# Exploring a nanobody interface with a DUF2249 protein

The target is a DUF2249 domain-containing protein from a Dehalococcoidia bacterium.

Target sequence: MTDAREVDLRGIDLSQLVAHAQLVIDAATAGEHLLVLADHQVVLTYLVPTAATNGLRCRFGPPDGGVWRVELSPRQKPASAEPDAGKE

Starting nanobody, numbered sequentially along the chain: QVQLVESGGGLVQAGGSLTLSCVASGRTFGVLTMGWFRQAPGKEREFVAAISWFVGIANYADSVKGRFTISRDDAKNTVYLQMNSLKPEETAVYYCAATNYVSDDLGEDDFDYWGQGTQVTVSS

Backbone model:
């Protein structure tokens, strides 16, 4: 599902990238599903490997209109083996 | 819609080497991880190796570490599995698989696209 909380990292001061990424990773590790918006590729090249190393799942595609959209989600155990017919 | 086509399977003597290839075609922009699973007769399909696009993180099953190497050519949407020092128990159908996730902890249920499989037979 796409119940992700949007986190807008477009236009950030890249000297603060690590701090922004850590807040995002902490939230996703705590169980939140996030949609991160970025307008610099360097945000992805830092965020994606760092999130993956922290056990998160990342999904993204090519930028659209200069904007990268990165889905971050926690590793989920299927305690909710819900039969959702609207997907995958 | 992504199609995966494996090649390179065949018969090889124990201790020998073989390289498998898998080409992805179709709408491949969302394929972030490609990898290999294998299924021996009468057994469950098991993870062998996977590698991510962009960052190139490779993961291997413990049973193949040091003998198998996964690599990819992103320009060709192709993943390769170099298998060295092959053992008879590695006889199986090898399946290429792909998913739109990047993670260091992916299991069979995380892969959305599957090839038809290629037979690898290791004779003693």
């Amino acid at each position: 599902m796409t119940d992700a909380r949007e986190v807008d990292l477009r236009g950030i001061d890249l000297s603060q990238l690590v701090a922004h990424a850590q807040l995002v990773i902490d939230a996703a590790t705590a169980g939140e599903h996030l949609l991160v918006l970025a307008d610099h590729q360097v945000v992805l090249t830092y965020l994606v490997p760092t999130a993956a190393t922290n056990g998160l799942r990342c999904r993204f595609g090519p930028p659209d209109g200069g904007v990268w959209r990165v889905e971050l989600s926690p590793r989920q155990k299927p305690a909710s083996a819900e039969p959702d017919a609207g997907k995958e | 819609q992504v199609q995966l086509v494996e090649s390179g399977g065949g018969l090889v003597q124990a201790g020998g080497s073989l390289t498998l290839s898998c080409v992805a075609s179709g709408r491949t922009f969302g394929v972030l991880t490609m990898g290999w699973f294998r299924q021996a007769p009468g057994k469950e399909r098991e993870f062998v190796a996977a590698i991510s696009w962009f960052v190139g993180i490779a993961n291997y099953a413990d049973s193949v570490k040091g003998r198998f190497t996964i690599s990819r050519d992103d320009a060709k949407n192709t993943v390769y599995l170099q298998m060295n020092s092959l053992k008879p128990e590695e006889t199986a159908v090898y399946y290429c698989a792909a998913t739109n996730y990047v993670s260091d902890d992916l299991g069979e249920d995380d892969f959305d696209y599957w090839g038809q499989g290629t037979q690898v037979t290791v004779s003693s």

All structures and outcomes here are computed predictions rather than measurements.

## Round 1: F54Y

In the binder's CDR2 loop, F54 rests against Q41 and T45 on a target helix. What does adding a hydroxyl do?

Result: The variant scores about level with the starting design, which remains the current lead. Y54 touches target F60 instead, apparently an even trade.

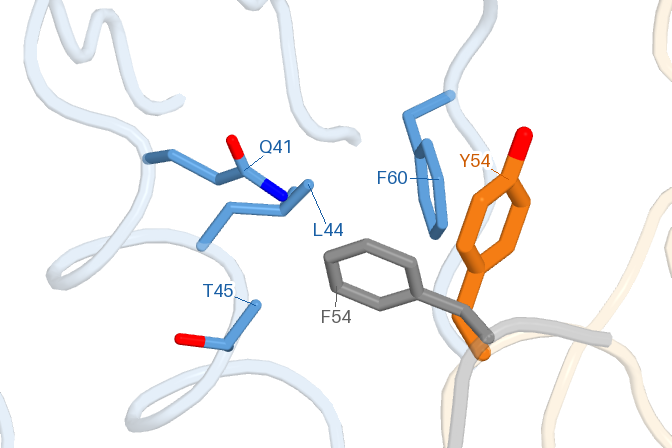
F54Y, with the old side chain gray, the new one orange, and target Q41, L44, T45 and F60 blue. Throughout, dashed lines are the polar contacts of just the one model drawn; the description keeps to bonds found in a majority of the models.

## Round 2: D110W

Binder D110, in CDR3, forms a salt bridge with R57 on a target strand. Can a large aromatic take its place?

Result: It scores below the current lead and is dropped. No reliable binding pose emerges, plausibly because tryptophan cannot supply the negative charge.

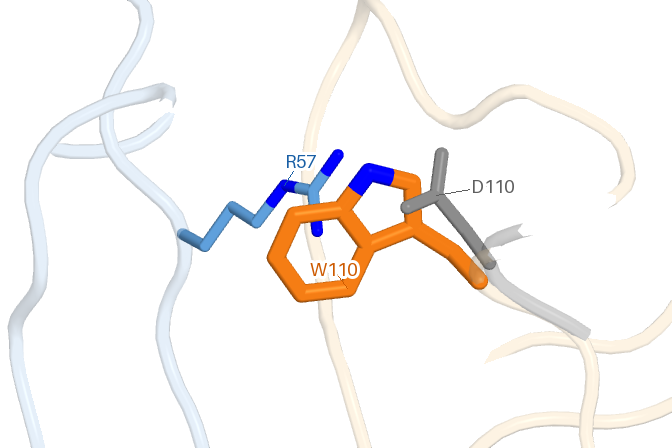
D110W, overlaid on the earlier pose, beside target R57.

## Round 3: F54K + Y101I + G107R

Binder F54 touches target Q41 and T45, Y101 lies against target R57 and R59, and G107 has no steady partner. What comes of two new positive charges and a smaller residue at 101?

Result: This combination scores far above the start and becomes the current lead. K54 touches target T45, I101 keeps both arginine contacts, and R107 grazes target Q76, K77 and P78. Binder N100 gains a hydrogen bond to target R59, while binder S103 loses its bond to the target's L56 backbone. CDR3 may sit better along the strand, but no single mutation can take the credit.

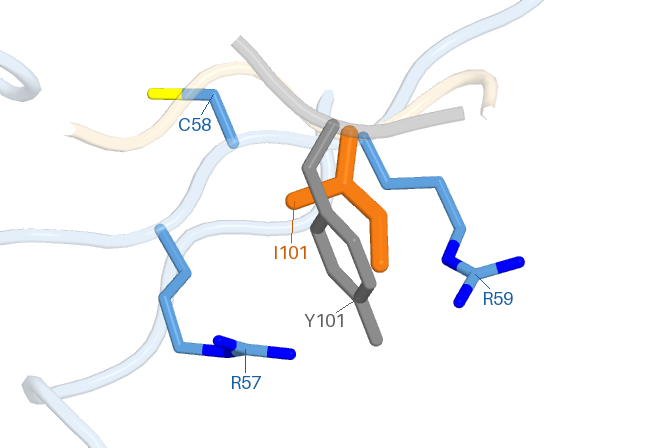
Y101I with target R57, C58 and R59.

## Round 4: D110V

Binder D110 still pairs with target R57. How does a compact, nonpolar valine fare there?

Result: Valine scores far below the current lead. The complex cannot be modelled with confidence, which again points to the missing charge.

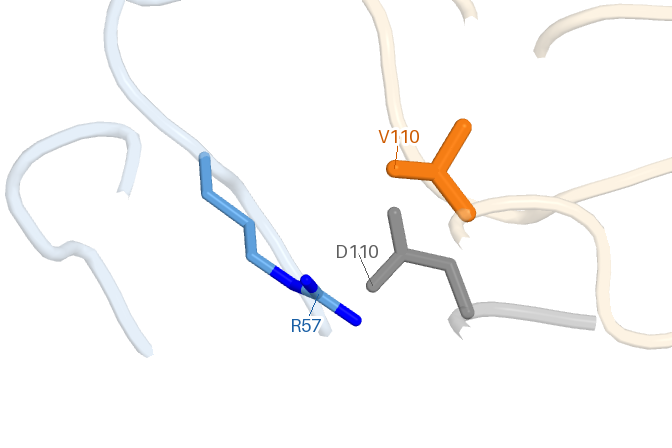
D110V near target R57.

## Round 5: I101L

Binder I101 lies against target R57 and R59. Does moving its side-chain branch matter?

Result: The two score about the same, and I101 stays. Leucine touches the same arginines, so either shape seems to suit their hydrocarbon stems.

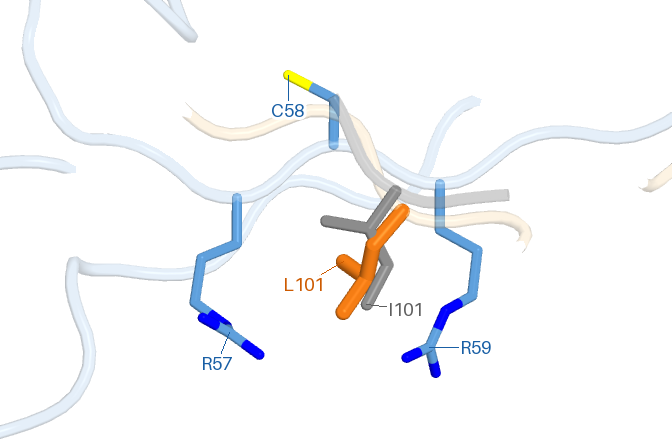
I101L alongside target R57, C58 and R59.

## Round 6: S103V + D105Y

In CDR3, S103 touches target R57, and D105 lies against target R75 in a salt bridge. What if both become more hydrophobic?

Result: The pair scores far below the current lead, with no dependable pose. Losing the acid is a likely cause, though this round cannot separate the mutations.

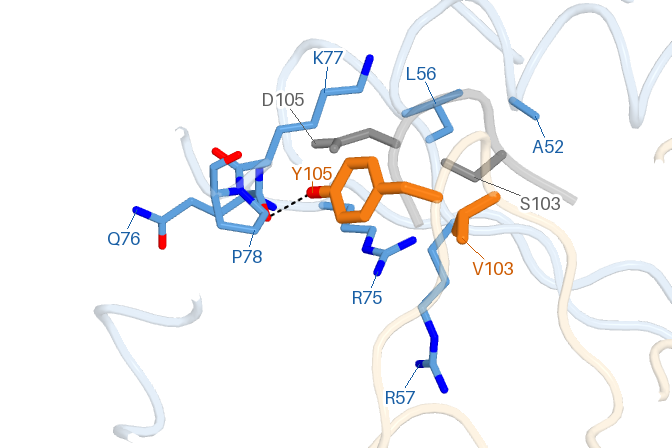
S103V and D105Y amid target residues including L56, R57 and R75.

## Round 7: V31I + V55G

Binder V31, in CDR1, has no steady contact, while V55 touches target P49. What follows from lengthening one side chain and removing the other?

Result: The variant scores above the current lead and replaces it. I31 reaches target F60, G61, P62 and W68, while G55 lets go of P49 and binder F29 and L32 lose their contacts. Binder W53 gains target L44, and binder N100 forms a backbone hydrogen bond with target F60. Isoleucine may fill the aromatic patch, but glycine could also help the loops settle.

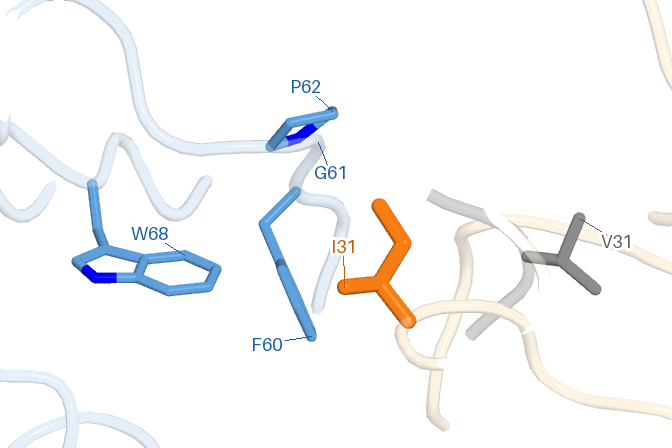
V31I with target F60, G61, P62 and W68, the old binder overlaid on the new pose.

## Round 8: K54R + D104E + D110S

Binder K54 touches target T45, while D104 and D110 form salt bridges with target R75 and R57, respectively. How do two charge-preserving swaps and a neutral serine fare?

Result: Together they score far below the current lead. The binder's placement is uncertain, and the earlier mutations at 110 make D110S the main suspect.

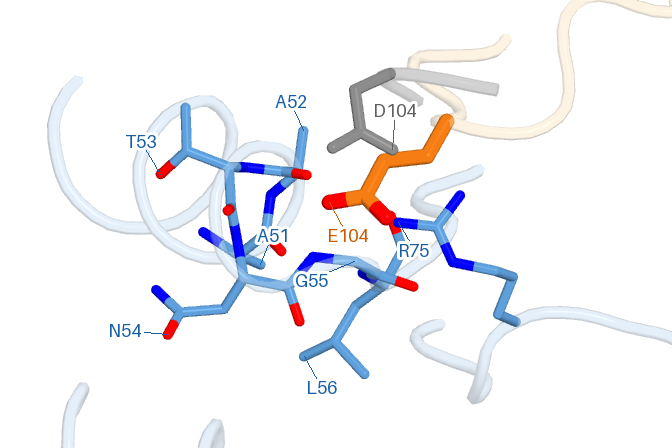
D104E, overlaid on the earlier pose, near target A52, T53 and R75.

## Round 9: G30S + K54F + G56A

Binder G30 and G56 lack steady contacts, and K54 meets target T45. What if the glycines gain small side chains and phenylalanine returns?

Result: This design scores below the current lead. F54 now touches target P49, S30 and A56 find no partner, and binder D105 loses its salt bridge with target R75. That loss may contribute, but which mutation causes it is unclear.

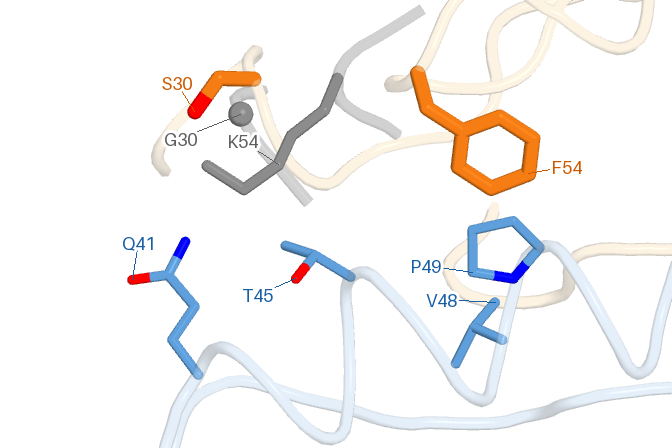
K54F and G30S with target Q41, T45, V48 and P49.

## Round 10: K54W + S103A + D104E

Binder K54 touches target T45, S103 touches target R57, and D104 pairs with target R75. What happens with a bulky ring, one less hydroxyl and a longer acid?

Result: The current lead scores above this variant and stays. A103 and E104 keep their partners, but the pose shifts. Binder W53 and W54 meet target P49, and binder D105 pairs with target R57. Binder I31 loses target G61 and P62, and W53 loses target L44, which may outweigh the gains.

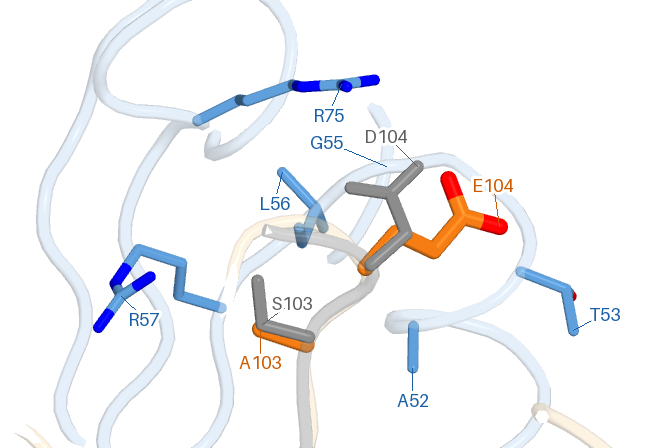
D104E and S103A near target R57 and R75, the old binder overlaid on the new pose.

## Round 11: D104L

Binder D104 forms a salt bridge with target R75. What does a similarly sized nonpolar residue do here?

Result: Leucine scores above aspartate, making this the current lead. L104 settles against A52 and T53 on the target helix. Covering that surface probably repays the lost bridge, especially as binder D105 still pairs with R75.

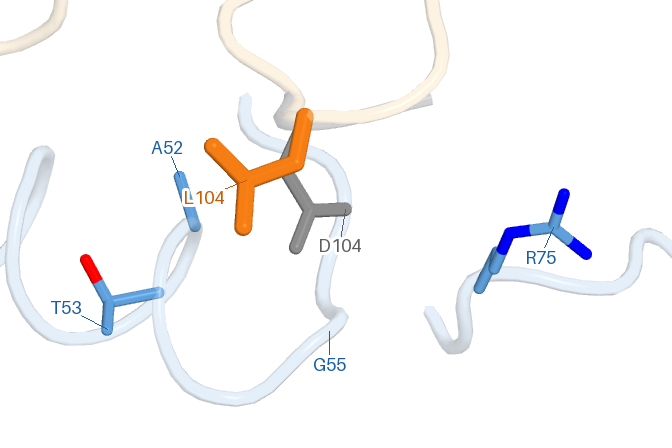
D104L with target A52, T53, G55 and R75.

## Round 12: I101Y + L104D

Binder I101 contacts target R57 and R59, and L104 covers target A52 and T53. How do the original residues compare?

Result: They score below the current lead. D104 regains target R75 and Y101 hydrogen-bonds to R59, but binder N100 loses its bonds to R59 and the target's F60 backbone. Giving up leucine probably costs something, and tyrosine may compete with N100.

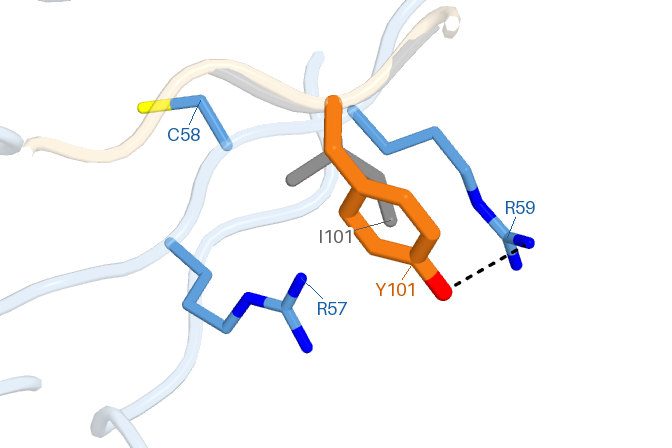
I101Y beside target R57, C58 and R59.

## Round 13: D110P

Binder D110 holds its salt bridge with target R57. Can a backbone-stiffening proline substitute?

Result: Proline scores far below the current lead and yields no trustworthy pose. The lost charge fits every substitution here, and proline may also distort the loop.

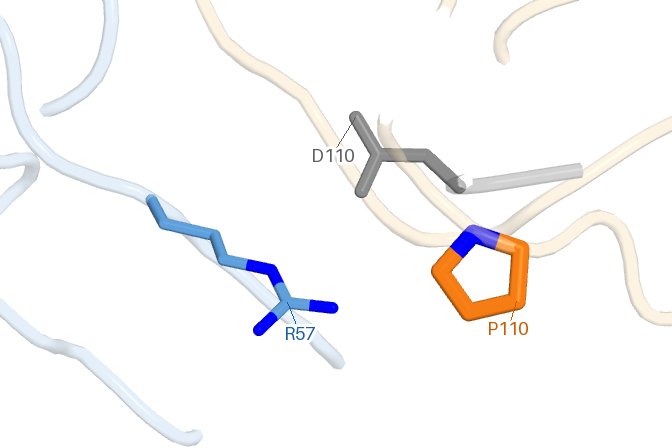
D110P with target R57.

## Round 14: I31L + L104F

Binder I31 sits against target F60, G61, P62 and W68, and L104 against target A52 and T53. Do other hydrophobic shapes serve?

Result: These score far below the current lead. L31 loses G61, F104 keeps the same partners, and binder D105 loses its bridge to target R75. Shape may matter, though such modest contact changes do not fully explain the drop.

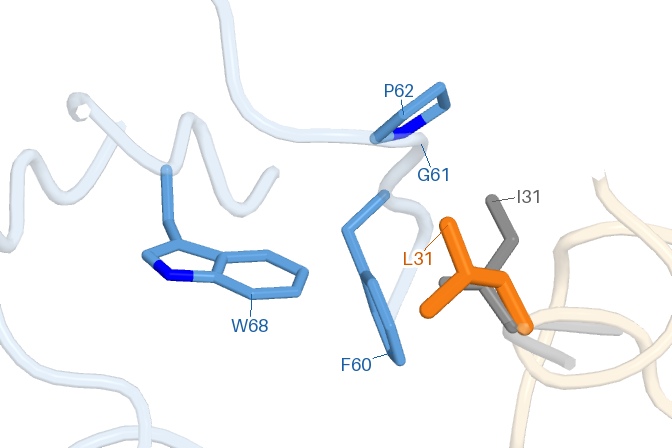
I31L against target F60, G61, P62 and W68.

## Round 15: I101Y + L104D + R107G

Binder I101 touches target R57 and R59, L104 touches target A52 and T53, and R107 has no steady partner. What if all three revert?

Result: The triple reversion scores far below the current lead. Y101 touches only R59, D104 pairs with target R75, and binder N100 again loses its hydrogen bonds. Only R107G separates this from the smaller drop in round 12, so arginine appears useful, for reasons its own contacts do not reveal.

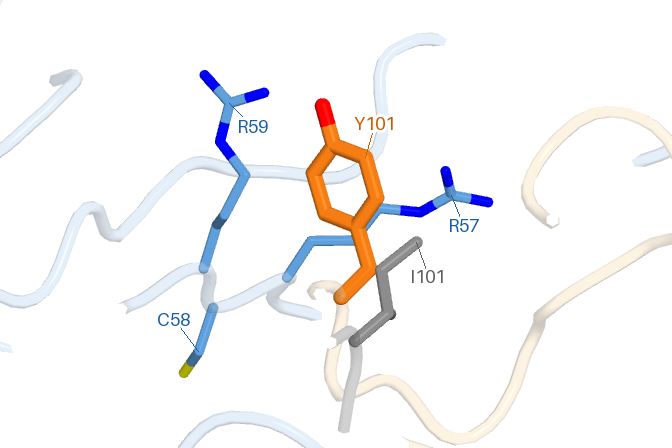
I101Y near target R57, C58 and R59.

## Round 16: D105Y

Binder D105 now forms salt bridges with target R57 and R75. What does tyrosine do as the sole mutation?

Result: It scores far below the current lead, and no convincing pose is found. The arginines seem to need an acid here, and this mutation alone could account for round 6.

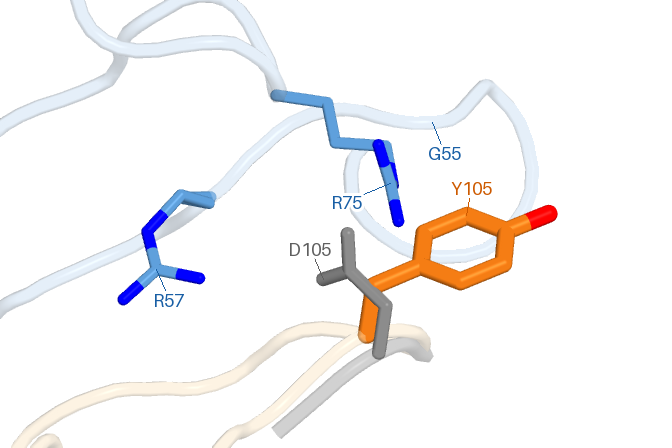
D105Y, overlaid on the earlier pose, with target G55, R57 and R75.

## Round 17: T28Y + V102L + R107Y

Binder T28 touches target P62, and R107 lacks a steady contact. Binder V102 touches target V48 and bonds backbone to backbone with target C58. How do two tyrosines and a leucine fit?

Result: The design scores far below the current lead. Y28 adds target P63, L102 adds target A52, and Y107 reaches target P78. However, the pose shifts: binder W53 trades target Q41 for P49, while binder K54 and I57 lose target T45 and P49, respectively. The new contacts may come at the expense of CDR2's fit.

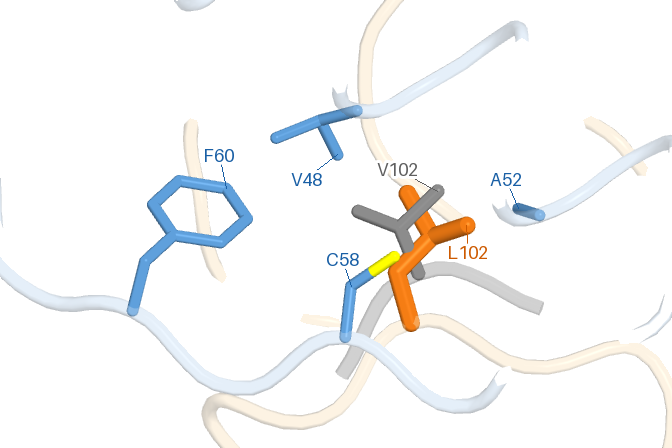
V102L with target V48, A52, C58 and F60.

## Round 18: W53T

Binder W53 spans target Q41, L44, T45, F60 and W68. What does a small polar residue do there?

Result: Threonine scores below the current lead. It only brushes F60, suggesting that the large ring is what links the target's helix and strands.

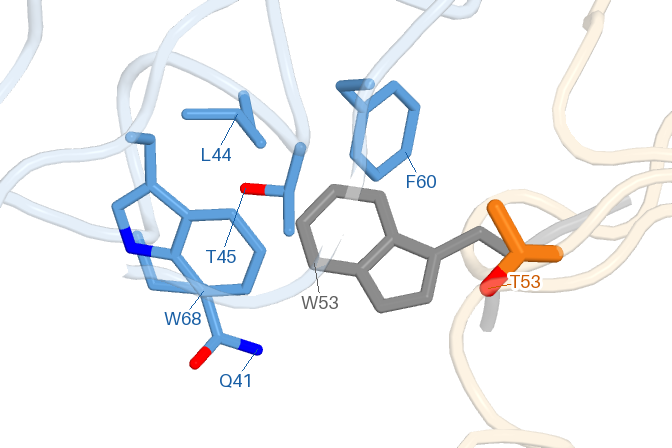
W53T among target Q41, L44, T45, F60 and W68.

## Round 19: I57F + V102E + D105E

Binder I57 touches target P49 and A52, V102 meets target V48 and the C58 backbone, and D105 bridges target R57 and R75. What do a ring and two glutamates bring?

Result: The trio scores far below the current lead. The pose shifts, with F57 on target A52 and T53, E102 adding A52, and E105 pairing only with R75. Binder I31 loses target G61 and P62, and binder N100 loses its bond to target R59. A charge beside nonpolar V48 is plausibly costly, though it is not tested alone.

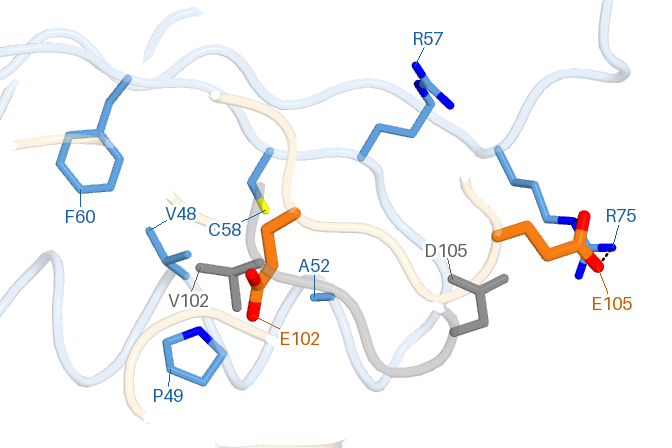
V102E and D105E near target V48, A52, R57, C58 and R75.

## The final design: V31I + F54K + V55G + Y101I + D104L + G107R

The best design carries the mutations from rounds 3, 7 and 11. It scores far above the start, and its interface is predicted with confidence.

Final sequence: QVQLVESGGGLVQAGGSLTLSCVASGRTFGILTMGWFRQAPGKEREFVAAISWKGGIANYADSVKGRFTISRDDAKNTVYLQMNSLKPEETAVYYCAATNIVSLDLREDDFDYWGQGTQVTVSS

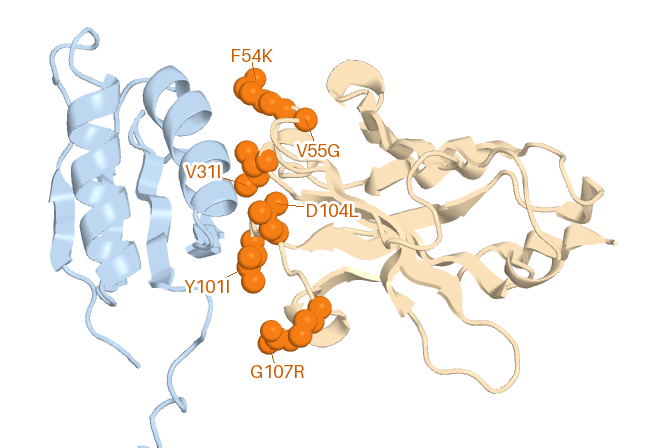
The final complex, with the target pale blue, the binder pale orange and the mutated side chains as orange spheres.

## What this target wants from a binder

The predictions favor aspartates at binder positions 105 and 110, facing target R57 and, for D105, R75 as well. Every variant that removes either charge scores below its lead. At neighboring 104, however, leucine against target A52 and T53 is preferred to another salt bridge.

They also favor well-fitted hydrophobic side chains: tryptophan at binder 53 between helix and strands and, with less direct evidence, isoleucine at 31 beside target F60 and W68. Binder 101 accepts isoleucine or leucine, flanked by N100 and V102, whose backbones bond to the target strand. Binder R107 seems worth keeping, while K54 and G55 are supported only in combinations.

Beyond preserving those acids and W53, the predictions suggest avoiding extra bulk at binder 57, 102 or 104, or a charge at 102, although these are tested only alongside other mutations. A new contact appears to be worth little when it pulls the other loops out of place.